The target is an ANTAR domain-containing protein from Micrococcales.

Target sequence: MLLAWRDPALEQTCSSSDAIELRWPQSADAVRRLLWTVKHCRDLAALLRHPSVRVTSDSHRTETSLSVQMRKAGMRAMALARTGEVLGIAEADQLLRHASTTTALLVADLMAEGSGSLRKAM

Starting nanobody, numbered sequentially along the chain: QVQLQESGGGLVQAGGSLRLSCAASGNIRGIVAMGWYRQAPGKERELVAGITRGGKTIYADSVKGRFTISRDNAKNTVYLQMNSLKPEDTAVYYCAVLADISDSPFQFKFYWGQGTQVTVSS

Modelled complex:
């Protein structure tokens, strides 16, 4: 799938293997694998069928977003139409309607274990 | 895992009718929507019709008024009644299932079958 980025700083970090390693030293491989896997799925239906990917609905936000998790890494993203507009896919019928034609995601956030707070060793 | 058994495809003359059926089996707890996709040669797989557990239906514009989707929730079976068939309806038809496989958070999985050929001759 094509990844668009809401945060240019996050995009810059995720475009460099060294920057990923620096940002998530304990989960860099998981972050790279998540990004590779999402990029190599053709569409949202392929992503929803992937055995190692967990897709959950975030119904608690005012924006329609999906949580895409793989092992220790995850992203929060929105489905993009071919026109570039954000699709409302919070409900089962809309997810069924758009899954095979959604080929792009807008990445809002990326989370992984071992970001700076874990290094402070609580 | 979910297994899908599709039936009812075949060869029919234009103006004719077919009824497709799809039975879901295996880990079917949490099926939230079922439907039909189709793929013609050289085209992308597209939604034809879908139905939610609550009975909400959706249709592609090209099949509205000609096709009717229905669901037997007790049998986890979806049906597609196809009337007034046109040569343009010629495709492989895929049963599709959307499942919520986790109680909290809701985790979506998408399944589809091996497909059944529908051929409409002029």
């Amino acid at each position: 799938m094509l990844l668009a980025w809401r945060d240019p700083a996050l995009e810059q970090t995720c475009s460099s293997s060294d920057a990923i390693e620096l940002r998530w030293p304990q989960s860099a491989d998981a972050v790279r694998r998540l990004l590779w896997t999402v990029k190599h799925c053709r569409d949202l239906a392929a992503l929803l069928r992937h055995p190692s990917v967990r897709v959950t609905s975030d119904s608690h936000r005012t924006e329609t977003s999906l949580s895409v998790q793989m092992r220790k890494a995850g992203m929060r993203a929105m489905a993009l139409a071919r026109t570039g507009e954000v699709l409302g896919i919070a409900e089962a019928d809309q997810l069924l309607r758009h899954a095979s034609t959604t080929t792009a995601l807008l990445v809002a956030d990326l989370m992984a274990e071992g970001s700076g707070s874990l290094r402070k060793a609580m | 895992q979910v297994q899908l058994q599709e039936s009812g495809g075949g060869l029919v003359q234009a103006g004719g009718s077919l009824r497709l059926s799809c039975a879901a089996s295996g880990n079917i707890r949490g099926i939230v929507a079922m439907g039909w996709y189709r793929q013609a040669p050289g085209k992308e797989r597209e939604l034809v019709a879908g139905i939610t557990r609550g009975g909400k239906t959706i249709y592609a514009d090209s099949v509205k008024g000609r096709f009717t989707i229905s669901r037997d929730n007790a049998k986890n079976t979806v049906y597609l009644q196809m009337n007034s068939l046109k040569p343009e309806d010629t495709a492989v038809y895929y049963c599709a299932v959307l499942a919520d496989i986790s109680d909290s958070p809701f985790q979506f999985k998408f399944y589809w079958g091996q497909g059944t050929q529908v051929t409409v001759s002029s």

All structures and binding effects described here are computed, not measured.

## Candidate 1

What do the CDR3 mutations F110Y and Y111A do to the strength of the complex?

Prediction: They weaken it greatly.

In the starting design, F110 rests against target A45, L48, R49, L96 and A99, a largely nonpolar patch formed by helices, while Y111 only grazes R49. The variant cannot be placed reliably. An added hydroxyl may suit this patch poorly, but either mutation could be responsible.

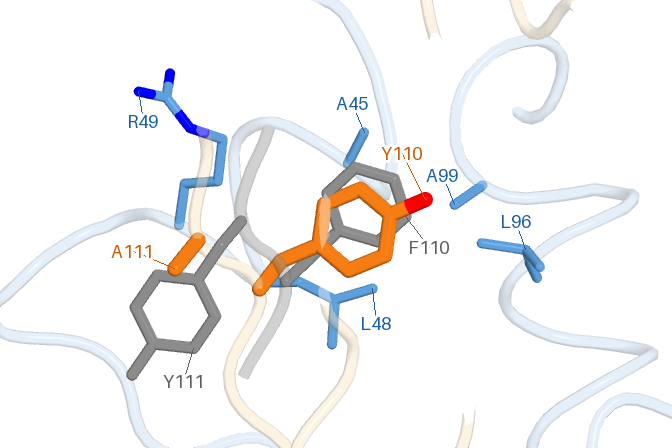
F110Y and Y111A near target A45, L48, R49, L96 and A99, with old side chains gray, new ones orange and target residues blue. Dashes in these pictures mark polar contacts in a single prediction; some don't hold up in repeat predictions, and the text doesn't count them.

## Candidate 2

Which binds more tightly, the running best or a variant with A96E and Q107T in CDR3?

Prediction: The running best, by far.

Binder A96 lies at the fringe of target L96, while Q107 hydrogen-bonds to target R54 and leans on R54 and T56. No dependable binding arrangement emerges for the variant. A charge beside leucine could be costly, though the mutations are not separated here.

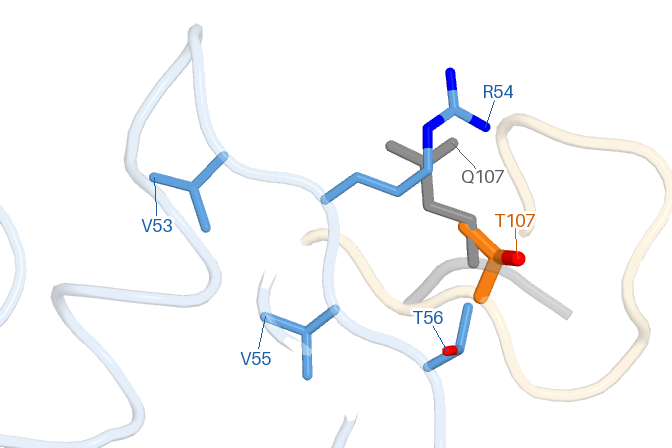
Q107T beside target V53, R54, V55 and T56.

## Candidate 3

Does F110V alone leave binding better or worse?

Prediction: Much worse.

The model no longer settles on a pose. Valine is nonpolar but short and branched next to the backbone, so it may fail to reach the helical patch that phenylalanine covers.

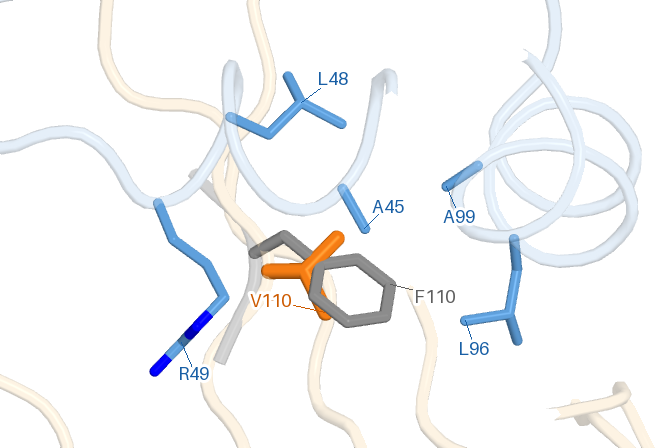
F110V laid onto the earlier design's pose, with target A45, L48, R49, L96 and A99.

## Candidate 4

How do I58V in CDR2 and F110H affect the strength of the complex?

Prediction: They weaken it sharply.

Binder I58 sits against target D93 and R97. Valine shortens that side chain, while histidine brings polar nitrogens to position 110. Both could hurt, and the variant's placement is too uncertain to tell.

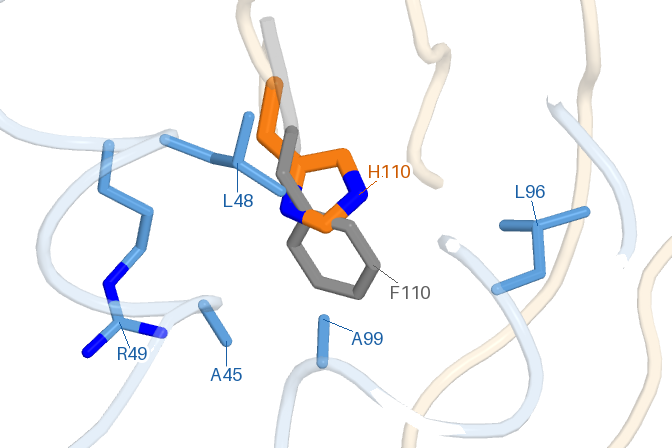
F110H among target A45, L48, R49, L96 and A99.

## Candidate 5

Compare the running best with a variant carrying F106S and F110S in CDR3: which binds more tightly?

Prediction: The running best does.

S106 keeps the backbone hydrogen bond to target S57. S110 hydrogen-bonds to the backbone of L48 and R49, but of the original patch it packs only against L48. Elsewhere, binder A33 gains contact with target L96, Q107 loses its bond to R54, and binder R45 approaches the like-charged R49. The gains apparently do not repay the losses.

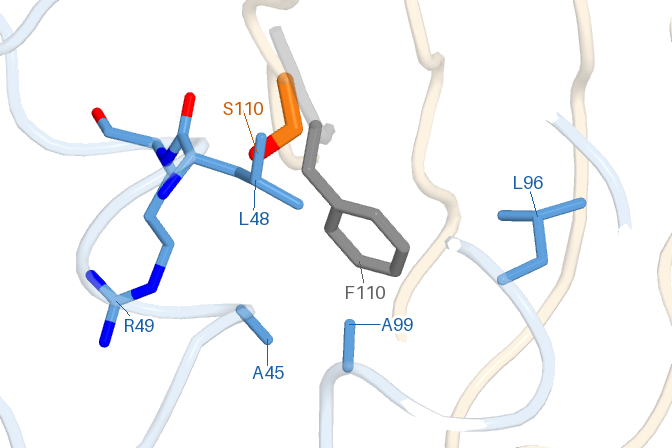
F110S with target A45, L48, R49, L96 and A99.

## Candidate 6

Is binding better or worse with Y59W in CDR2 and F110P?

Prediction: Far worse.

Binder Y59 only brushes target R97. Proline at 110 removes the aromatic ring and constrains the backbone, making it a plausible culprit, but there is no trustworthy pose and tryptophan may contribute too.

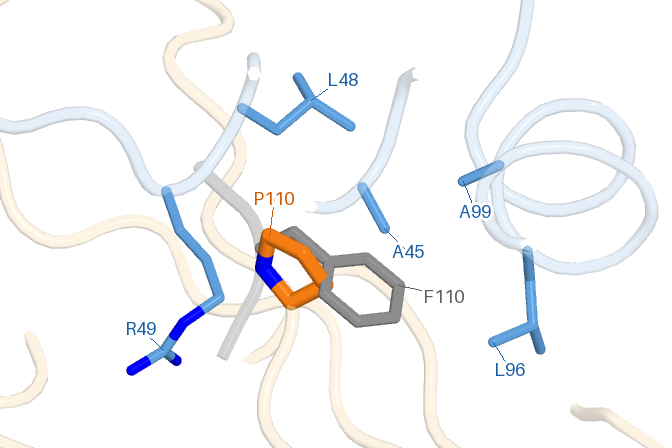
F110P facing target A45, L48, R49, L96 and A99.

## Candidate 7

What happens to the complex with T52S in CDR2 and F108Y in CDR3?

Prediction: It weakens.

Serine lacks threonine's methyl group, and position 52 all but loses contact with target D93. Y108 keeps the backbone bond to V55 and the contact with L95, but no longer rests on S57. Binder A33 gains contact with target A92 and L96. Neither mutation can be singled out.

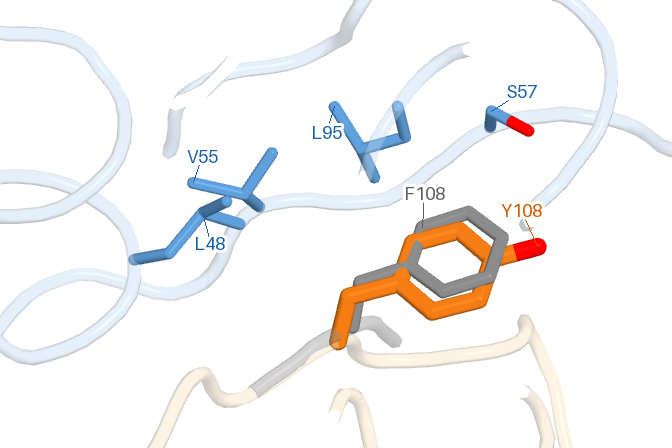
F108Y near target L48, V55, S57 and L95.

## Candidate 8

Which binds more tightly, the running best or a variant with A33F in CDR1 and F110D?

Prediction: The running best, by a wide margin.

Binder A33 lies just at the edge of target A92 and L96, where a large ring might not fit. Aspartate puts a charge into the nonpolar patch at 110. Either could explain why no convincing pose is found.

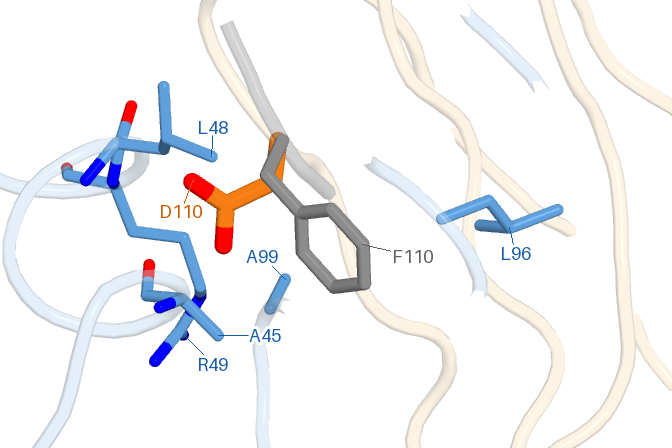
F110D superimposed on the earlier design's pose, with target A45, L48, R49, L96 and A99.

## Candidate 9

Do V32T in CDR1 and K109Q in CDR3 leave binding better or worse?

Prediction: Worse.

The more polar T32 nearly loses valine's contact with target A92. K109 hydrogen-bonds to the backbone of target H50 and V53, whereas Q109 bonds to that of L48 instead. Binder L47 also comes away from target R97. Lost packing, lost charge or both may matter.

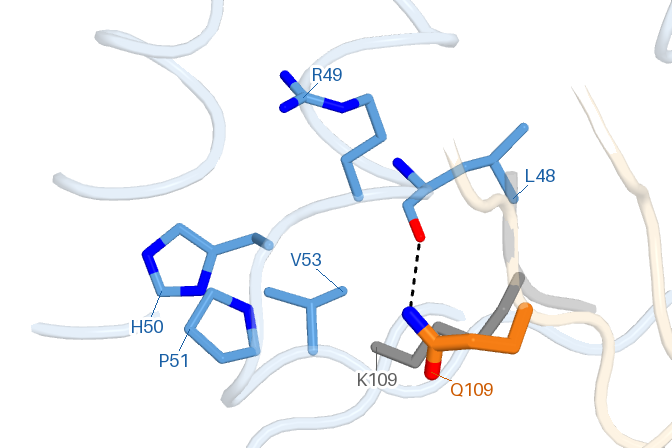
K109Q beside target L48, R49, H50, P51 and V53.

## Candidate 10

What do Q107T and K109R do to the strength of the complex?

Prediction: Nothing notable.

T107 still lies against target R54 and T56 but lacks the hydrogen bond to R54. R109 keeps the bonds to the backbone of H50 and V53 and adds L48, suggesting that a long, positive side chain suits this spot. Threonine is tolerated here, which casts suspicion on A96E in candidate 2. Neither mutation is kept.

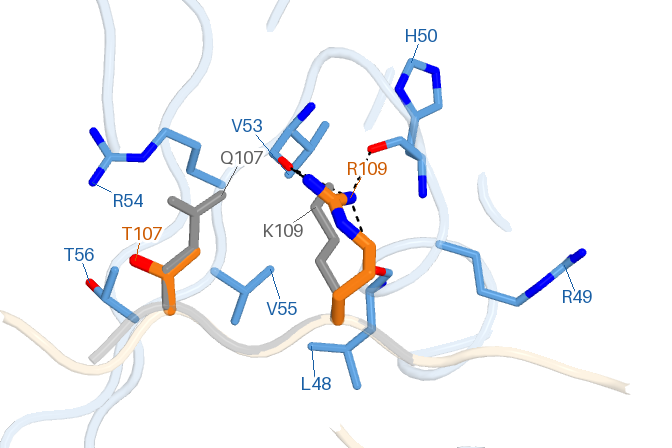
K109R and Q107T with target L48, R49, H50 and V53 through T56.

## Candidate 11

Which binds more tightly, the Y59F variant or the running best?

Prediction: Neither; they look equivalent.

With or without its hydroxyl, binder residue 59 scarcely reaches target R97, so the group seems to contribute little. The starting design remains the running best.

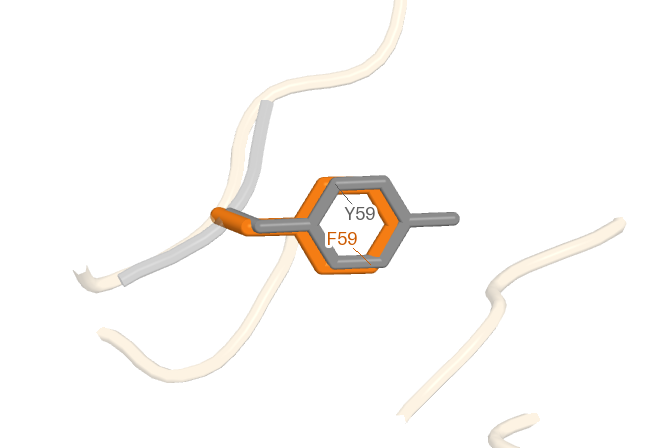
Y59F, with no target residue close enough to be drawn.

## Candidate 12

Does F110L leave binding better or worse?

Prediction: Much better.

Leucine keeps contact with target A45, L48 and R49, gives up L96 and A99, and gains a backbone hydrogen bond with L48. Binder A33 now meets target L96, while F106 loses its backbone bond to S57 and Q107 eases off T56.

Leucine may be compact enough to let the backbone approach while still covering the nonpolar surface. Serine makes the same backbone bond but covers less, and valine branches earlier and reaches less far. F110L is carried forward.

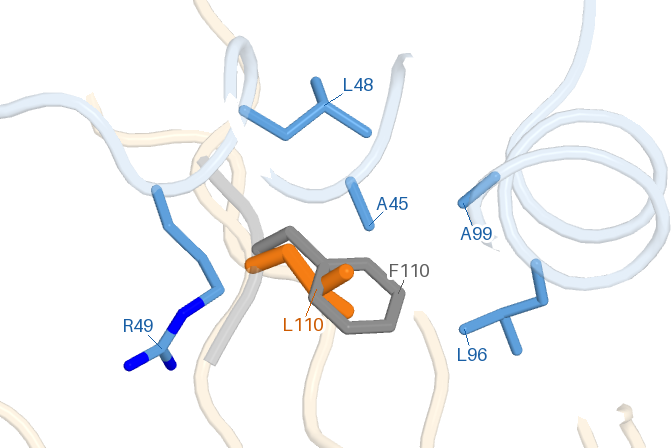
F110L among target A45, L48, R49, L96 and A99.

## Candidate 13

How do F106K and F108Y change the strength of the complex?

Prediction: They strengthen it.

K106, like the phenylalanine it replaces, only skims target V55, T56 and S57. Y108 preserves the backbone bond to V55 and the packing against L95. These contacts do not explain the gain. F108Y also appears in the weaker candidate 7, so its own effect is unclear. Both mutations join the running best.

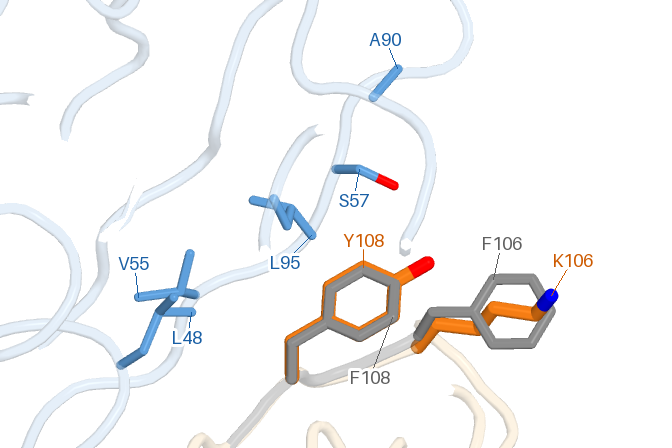
F108Y and F106K near target L48, V55, S57, A90 and L95.

## Candidate 14

Compare the running best with a variant adding P105K and Q107T in CDR3: which binds more tightly?

Prediction: The variant does.

K105 largely gives up proline's contact with target T56. T107 stays against R54 and now hydrogen-bonds to T56, and binder K106 forms a salt bridge with target E91. Removing proline may let the loop adjust along the target strand. Q107T brings no gain in its earlier pairings, so the credit belongs to the combination, and both are kept.

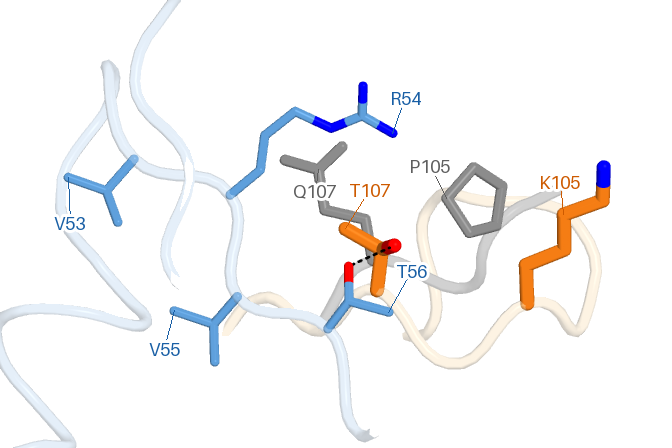
Q107T and P105K beside target V53, R54, V55 and T56.

## Candidate 15

Is binding better or worse with T107K and Y108Q?

Prediction: Far worse.

K107 loses the hydrogen bond to target T56 and puts a positive charge beside R54. Q108 retains the backbone bond to V55 but loses the ring's contacts with S57 and L95. Binder K106 also loses its backbone bond to S57 and its salt bridge with E91. Repulsion and lost packing may both contribute.

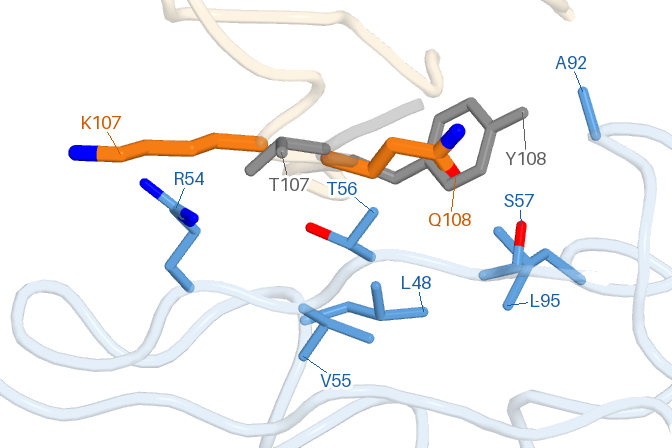
Y108Q and T107K with target L48, R54 through S57, A92 and L95.

## Candidate 16

What does Y108K alone do to the strength of the complex?

Prediction: It weakens it severely.

The variant has no reliable pose. Lysine replaces the ring lying against target S57 and L95 with a flexible, charged chain. Together with the glutamine result, this suggests that position 108 needs a broad, mostly nonpolar side chain.

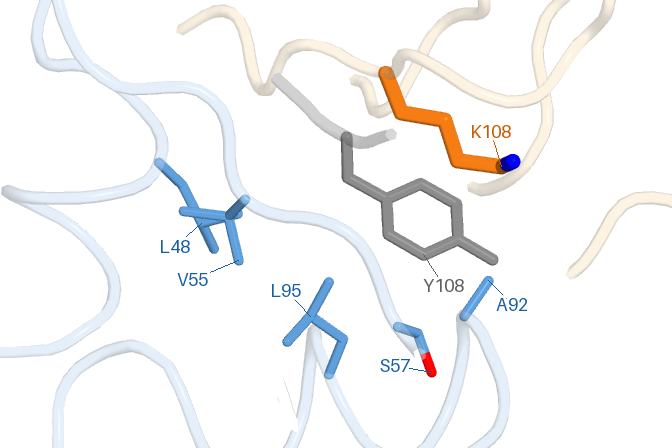
Y108K laid onto the earlier design's pose, with target L48, V55, S57, A92 and L95.

## The overall best

Candidate 14 is the best design, carrying P105K, F106K, Q107T, F108Y and F110L. It is predicted to bind far more tightly than the start, and its interface is modelled with confidence.

Final sequence: QVQLQESGGGLVQAGGSLRLSCAASGNIRGIVAMGWYRQAPGKERELVAGITRGGKTIYADSVKGRFTISRDNAKNTVYLQMNSLKPEDTAVYYCAVLADISDSKKTYKLYWGQGTQVTVSS

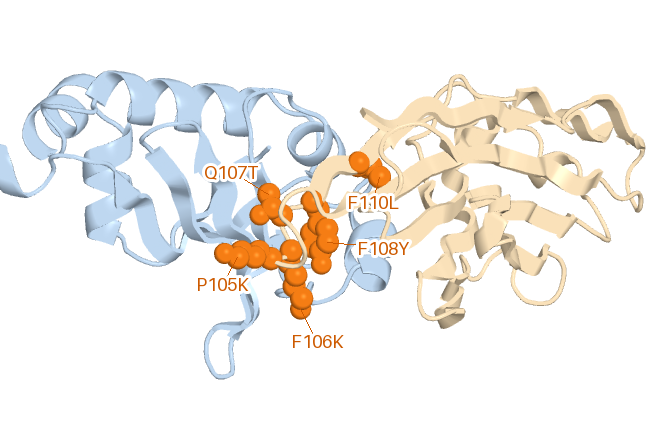
The final complex, with the target pale blue, the binder pale orange and side chains that differ from the start as orange spheres.

## What this target wants

The predictions favor a CDR3 that pairs its backbone with target V55 and S57 and presses nonpolar side chains against the neighboring helices. The clearest preference is leucine at binder position 110, against target A45, L48 and R49. At 108 they favor an aromatic ring against L95, and at 109 lysine or arginine reaching the backbone of H50 and V53. Threonine at 107 bonding to T56 and lysine at 106 pairing with E91 are favored in combination with K105.

The rest of the modelled interface is worth preserving, though it is less directly tested. Binder V32, A33, Y37, L47 and L98 cover target A92, L95 and L96, and W112 lies against A45 and R49. Binder T52, K56 and I58 meet target D93, and binder E44 forms salt bridges with R42 and R82.

The predictions argue against valine at 110 and lysine at 108. With less certainty, because the mutations come in pairs, they also discourage polar residues or proline at 110, glutamine at 108 or 109, a charge at binder position 96, and a positive charge at 107 beside target R54.